Nanobody mutations against a bacterial ParE-like toxin

The target was a ParE-like toxin domain-containing protein from a type II bacterial toxin-antitoxin system.

Target sequence: MVEISVQQMPAFKKAYKKLPRSHQLLVNNAIKAIIEHPQLGEEKKGDLSGIYVYKFKVNHQEFLLAYEWCEVQRLLLALGVHENFYRDLKRQINR

Starting nanobody, numbered sequentially along its chain: QVQLQESGGGLVQPGGSLRLSCAASGDIFSLPAMGWYRQAPGHQRELVAVKRSGGSTDYTESVKGRFTISRDNARKMVYLQMNSLKPEDTAVYYCNAVLVLPGMTEEDGFHYWGQGTQVTVSS

Structure prediction before any mutation:
Amino acid sequence: MVEISVQQMPAFKKAYKKLPRSHQLLVNNAIKAIIEHPQLGEEKKGDLSGIYVYKFKVNHQEFLLAYEWCEVQRLLLALGVHENFYRDLKRQINR
Amino acid sequence: QVQLQESGGGLVQPGGSLRLSCAASGDIFSLPAMGWYRQAPGHQRELVAVKRSGGSTDYTESVKGRFTISRDNARKMVYLQMNSLKPEDTAVYYCNAVLVLPGMTEEDGFHYWGQGTQVTVSS
Repeated sequence: MVEISVQQMPAFKKAYKKLPRSHQLLVNNAIKAIIEHPQLGEEKKGDLSGIYVYKFKVNHQEFLLAYEWCEVQRLLLALGVHENFYRDLKRQINR
Repeated sequence: QVQLQESGGGLVQPGGSLRLSCAASGDIFSLPAMGWYRQAPGHQRELVAVKRSGGSTDYTESVKGRFTISRDNARKMVYLQMNSLKPEDTAVYYCNAVLVLPGMTEEDGFHYWGQGTQVTVSS
């Protein structure tokens, strides 16, 4: 039996804490989905190879959840809306 | 995909005792809170006791002094010692485990549930 860790990068924590509570509750459903079923997101290519992005709606707005995963880890990388999301994510991982 | 399996329920006379056990298996996450809820017919499921990885505990008022929760974090086990049982304690008891990420409350965390074990207190 192997313990699975769930970790959050600073960018994810910051974005999550800025959301109103009503949005946080809906984002929690998306977090649970990818934690339990990490293949649900779209695996990205190129500069973002190995990173998955899960799209979901918060009321009428589409949010993106970027993460990495393996058998023993779920790593939550970033949370946001489409504006500048991929550019900011690339800056985050290329440092 | 955490799986919780309860045991130890049964029929007991008023004033008697039972010890419930719960084992976590499957996709095992670090679980900051584990505990017990119960549901009697016609009632909503209610918290009975919770034991946190940091050592703190909470009990619903009606069981304080009679029930004791304990936890073995290494084995992913939680126990409920129930003493001085009353007919009002009759319910299905559910094991619960909660994964809480920073910024979440326990109420809003990711809850995992067992299938329940029946406790019946009657003469």

All structures and binding outcomes here were computed rather than measured.

We begin with Asp27Met + Ser30Lys, in the nanobody's CDR1. Asp27 lay against target Ile4, and Ser30 had a backbone hydrogen bond with target Glu3. The modelled interaction got stronger, and this became the working design. Met27 touched both Ile4 and Glu36, and Lys30 rested against Glu3. Removing an acid from beside a hydrophobic residue and placing a base near a glutamate could each have helped.

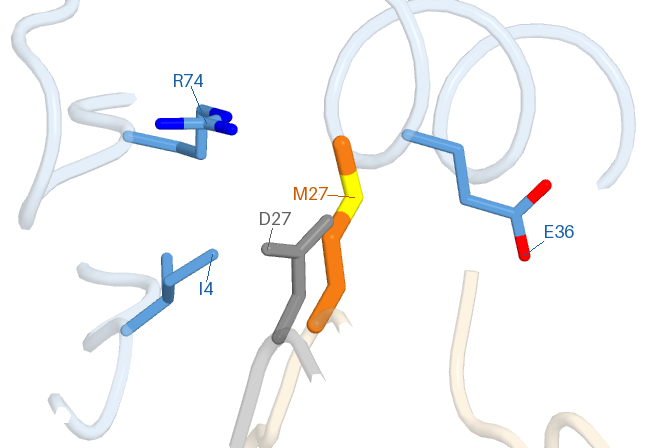
Asp27Met near target Ile4, Glu36 and Arg74, with the old side chain gray, the new one orange and target residues blue. These views use one predicted model apiece and draw its polar contacts as dashes; a bond that most other predictions lack is treated as absent in the text.

Design 2 was Ile28Val + Leu101Phe. Ile28 touched target Met1 and paired its backbone with target Ile4, while Leu101, in CDR3, leaned on target Val6. The modelled interaction became much weaker, with no reliable binding arrangement. Either the smaller valine or the bulkier ring may have spoiled the fit.

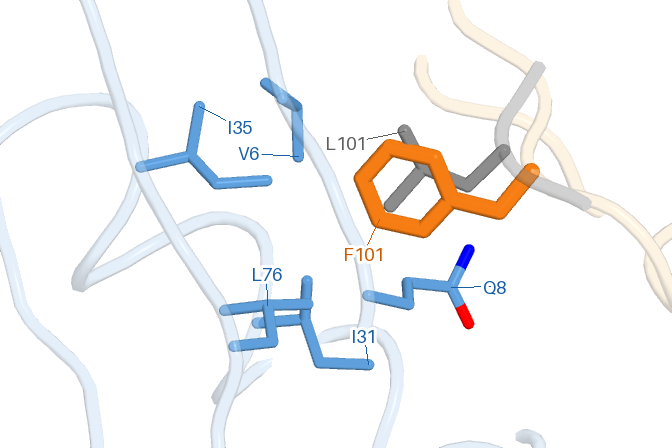
Leu101Phe with target Val6, Gln8, Ile31, Ile35 and Leu76.

Next came Phe29Trp + Lys30Glu. Phe29 sat among the target's hydrophobic Ile4, Val6 and Ile35, and Lys30 beside its Glu3. Here the modelled interaction weakened sharply, and the nanobody could not be placed with confidence. Tryptophan may have been too large, or the new glutamate may have repelled Glu3.

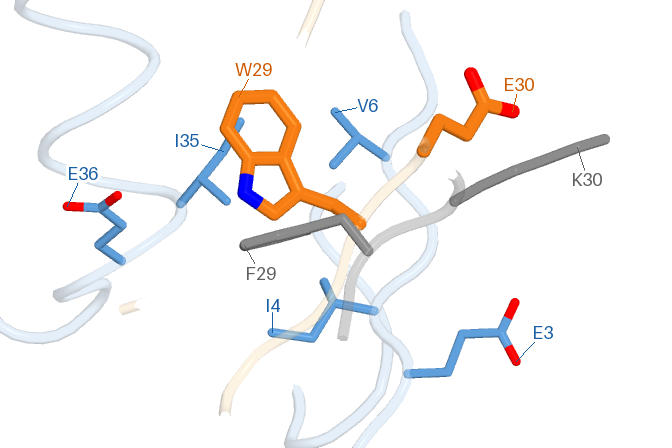
Phe29Trp + Lys30Glu with target Glu3, Ile4, Val6, Ile35 and Glu36.

Design 4, Val100Lys + Phe110Leu, changed CDR3. Val100 had no lasting contact with the target, whereas Phe110 covered a helical face formed by target Asn28, Ile31, Lys32 and Ile35. The result was a far weaker modelled interaction and an uncertain placement. The lysine might have disturbed the loop, but its effect could not be separated from the leucine's.

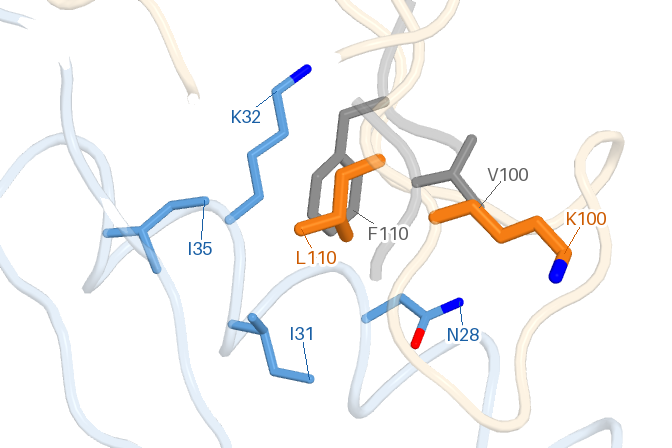
Val100Lys + Phe110Leu with target Asn28, Ile31, Lys32 and Ile35.

Phe110Tyr + Tyr112Lys altered that same helix-facing ring and a tyrosine that hydrogen-bonded to target Glu36. The modelled interaction was much weaker, leaving no dependable structure. Possibly the added hydroxyl suited the hydrophobic surface poorly, or lysine could not replace the ring at 112.

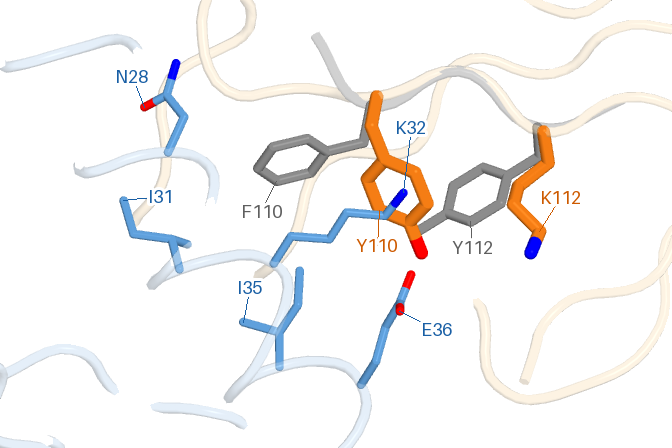
Phe110Tyr + Tyr112Lys, overlaid on the working design's pose, with target Asn28, Ile31, Lys32, Ile35 and Glu36.

Design 6 combined Ile28Thr + Phe110Ile, changing the residue on target Met1 and Ile4 and the ring on the target helix. This weakened the modelled interaction greatly, and no trustworthy complex emerged. Threonine offers less hydrophobic surface than isoleucine, one possible cause.

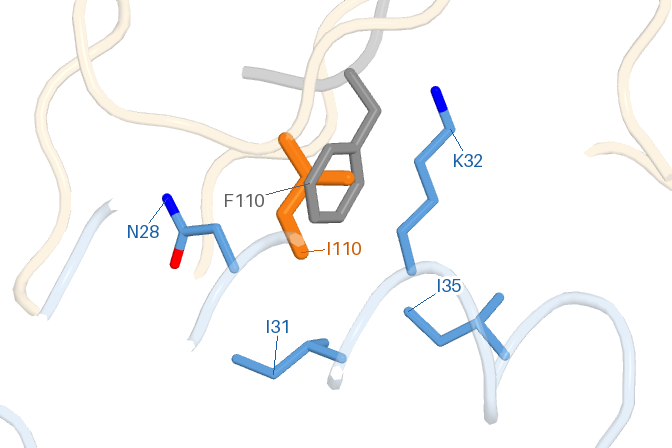
Phe110Ile with target Asn28, Ile31, Lys32 and Ile35.

In Pro102Ser + Tyr112Glu, the original proline only grazed target Gln8, and the tyrosine bonded to target Glu36. A much weaker modelled interaction followed, without a settled position for the nanobody. Glutamate at 112 would bring like charges together, though a more flexible loop could also have contributed.

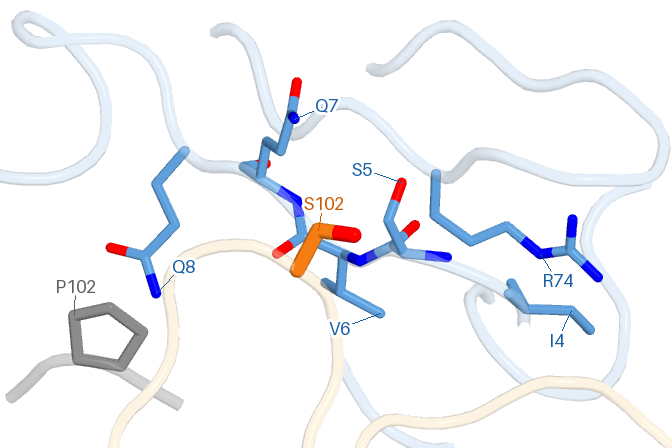
Pro102Ser, overlaid on the working design's pose, with target Ile4, Ser5, Val6, Gln7, Gln8 and Arg74.

Design 8 was Leu101Phe + Phe110Trp, enlarging the side chains on target Val6 and on the helix around target Ile31. The modelled interaction got far weaker, and the binding geometry was unresolved. Crowding at either site was a plausible explanation.

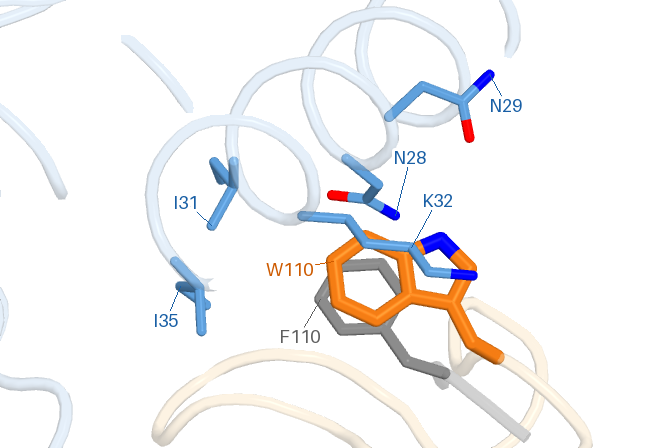
Phe110Trp with target Asn28, Asn29, Ile31, Lys32 and Ile35.

Then came Pro102Asp alone, replacing the proline that brushed target Gln8. The modelled interaction became much stronger, and the mutation joined the working design. Asp102 made a backbone hydrogen bond with Gln8 and a salt bridge with target Lys13, while the nanobody's Tyr112 gained contact with target Lys32. The gain belonged to this mutation, probably because it gave the lysine an oppositely charged partner and, unlike proline, had a backbone NH available.

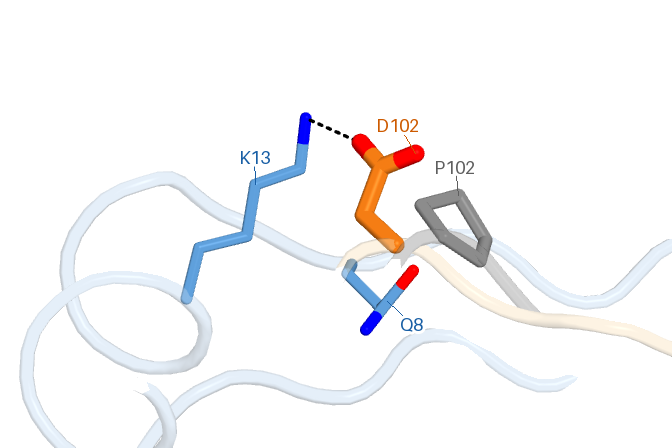
Pro102Asp with target Gln8 and Lys13.

Design 10 made the conservative mutations Ile28Leu + Leu101Val. Ile28 met target Met1 and the Ile4 backbone, and Leu101 now touched target Val6 and Gln8. The modelled interaction turned out much weaker. Both replacements kept those partners, but the nanobody's Asp108 lost contact with target Leu25, and its Tyr112 with target Lys32. Small differences in shape may have spread across the interface, though the local contacts did not explain the loss.

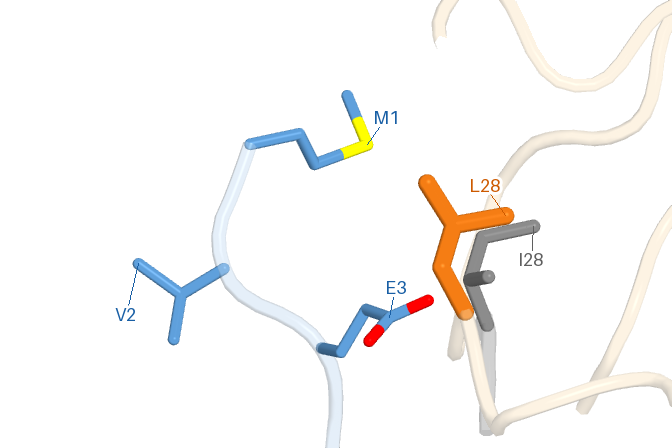
Ile28Leu with target Met1, Val2 and Glu3.

Design 11 was Phe110Ile by itself, removing the ring from target Asn28, Ile31, Lys32 and Ile35. The modelled interaction stayed about the same, so the working design kept Phe110. Isoleucine held only Ile31 and Lys32, but backbone hydrogen bonds appeared between nanobody Ile28 and target Val2, and between nanobody Asp108 and target Asn28. A ring was apparently dispensable here. That pointed toward Ile28Thr as the problem in design 6, although that design had lacked Asp102.

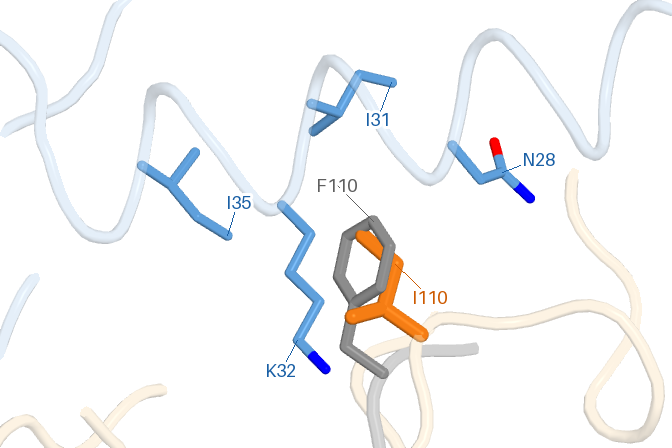
Phe110Ile with target Asn28, Ile31, Lys32 and Ile35.

Leu101Phe + Tyr112Met changed the leucine on target Val6 and Gln8, and the tyrosine that lay against target Lys32 and bonded to Glu36. The modelled interaction weakened heavily, with no credible placement. Phe101 had again appeared in a losing pair, but losing the ring at 112 could also have mattered.

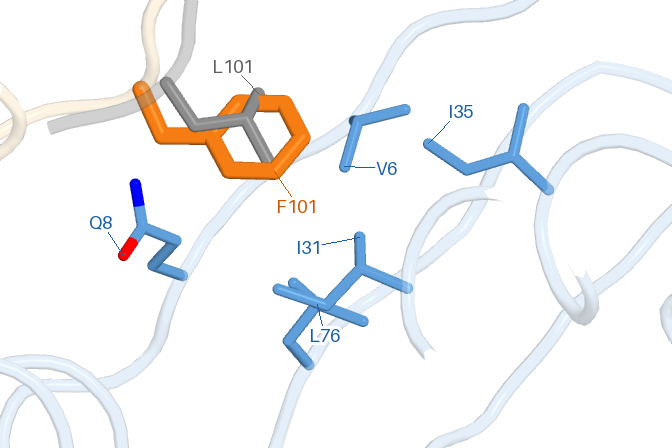
Leu101Phe with target Val6, Gln8, Ile31, Ile35 and Leu76.

Design 13 was Phe110Leu + Tyr112Phe, at the neighboring residues spanning the target helix from Asn28 to Glu36. The modelled interaction grew stronger, and both mutations entered the working design. Leu110 touched Asn28, Ile31 and Lys32, and Phe112 lay against Lys32 and Glu36 without the former hydrogen bond. Nanobody Met27 reached target Ile35, which position 110 had vacated. New backbone hydrogen bonds joined nanobody Val2 to target Glu36 and nanobody Gly26 to target Val2, although framework Lys76 lost its salt bridge with target Glu3. The slimmer pair may have let the nanobody seat more closely. Leucine was evidently acceptable in this setting, which cast suspicion on Val100Lys in design 4.

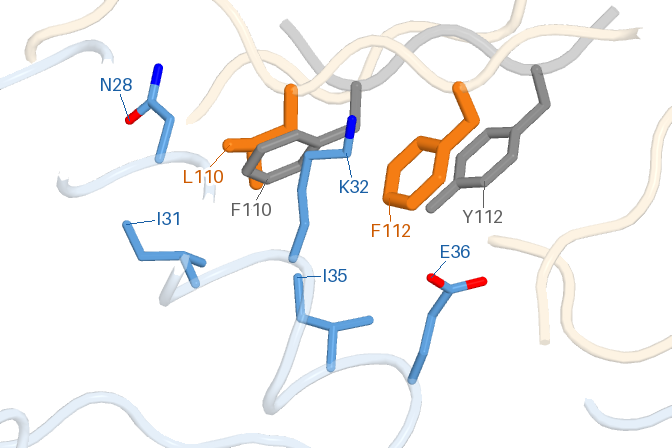
Phe110Leu + Tyr112Phe with target Asn28, Ile31, Lys32, Ile35 and Glu36.

With Gly26Asp + Phe112Asn, the mutations fell on the glycine paired with the target's Val2 backbone and the ring on target Lys32 and Glu36. The modelled interaction was far weaker. The nanobody shifted, Asp26 had no stable partner, and Asn112 scarcely reached Lys32. Nanobody Ile28 also let go of target Met1 and Val2, and new hydrogen bonds to target Glu3 and Ile4 did not compensate. The pairing may have needed glycine's backbone freedom, or the helix may have needed the ring.

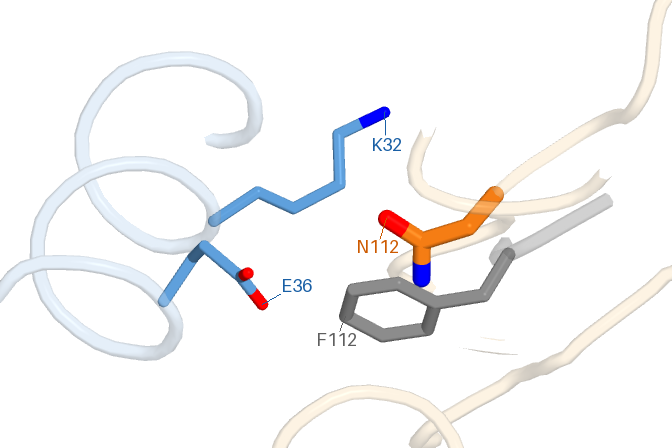
Phe112Asn with target Lys32 and Glu36.

Design 15 was Ile28Val + Leu99Arg. Ile28 now touched target Met1 and Glu3 and paired with the backbones of target Val2 and Ile4, while Leu99 rested on target Val6. The modelled interaction became much weaker, and no convincing complex formed. Arginine would put a charge against a hydrophobic residue, and valine might have supported the pairing less well.

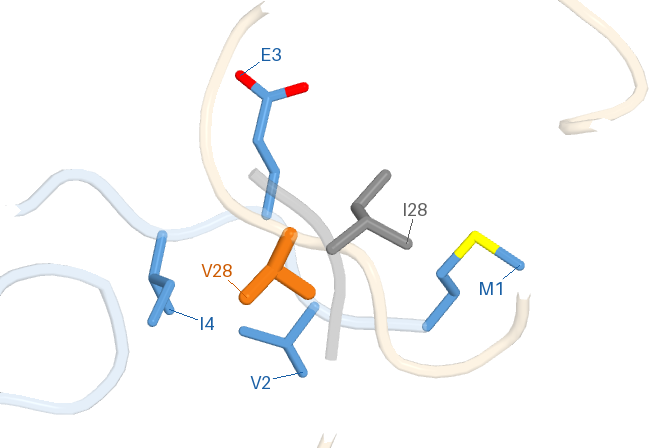
Ile28Val, overlaid on the working design's pose, with target Met1, Val2, Glu3 and Ile4.

Design 16, Leu101Phe + Asp102Pro, changed the leucine on target Val6 and Gln8 and the aspartate bound to target Gln8 and Lys13. It gave a much weaker modelled interaction. Phe101 kept the leucine's partners and reached target Leu76, but Pro102 only skimmed Gln8, and the salt bridge was gone. Given design 9, losing the aspartate probably explained much of this.

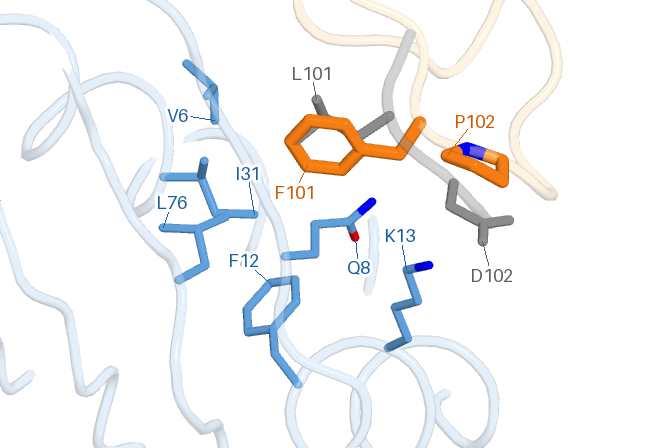
Leu101Phe + Asp102Pro with target Val6, Gln8, Phe12, Lys13, Ile31 and Leu76.

The best overall was therefore design 13, carrying Asp27Met + Ser30Lys + Pro102Asp + Phe110Leu + Tyr112Phe. Its modelled interaction was much stronger than the starting nanobody's, and its interface was predicted with confidence.

Final sequence: QVQLQESGGGLVQPGGSLRLSCAASGMIFKLPAMGWYRQAPGHQRELVAVKRSGGSTDYTESVKGRFTISRDNARKMVYLQMNSLKPEDTAVYYCNAVLVLDGMTEEDGLHFWGQGTQVTVSS

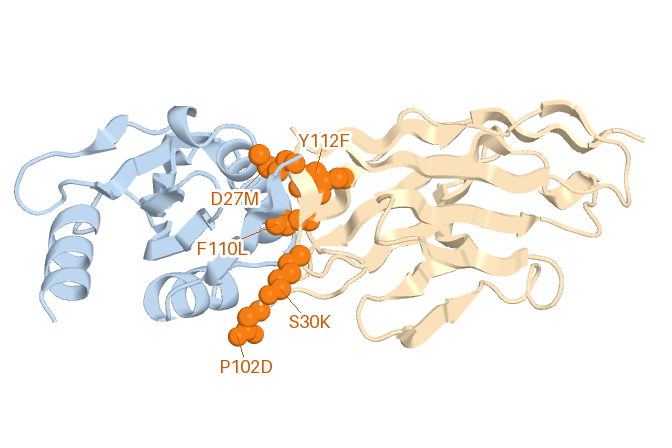
The final complex, with the target pale blue, the nanobody pale orange and side chains that differ from the start as orange spheres.

So what did this target want? Along its first strand, the predictions favored backbone pairing by nanobody Gly26 and Ile28, hydrophobic cover for target Ile4, Val6 and Ile35 from Met27, Phe29, Leu99 and Leu101, and Lys30 beside target Glu3. The clearest single preference was aspartate at nanobody position 102, facing target Lys13. Along the target helix, they favored a medium-sized hydrophobic residue at 110 and an aromatic ring at 112, with nanobody Asp108, which was never varied, bridging to target Arg21.

The predictions argued against returning to proline at 102. They also disfavored replacing Gly26, Ile28, Phe29 or Leu101, putting positive charges at 99 or 100 or an acid at 30, enlarging 110, and removing the ring at 112. Those further warnings came from paired mutations, so each remained an inference.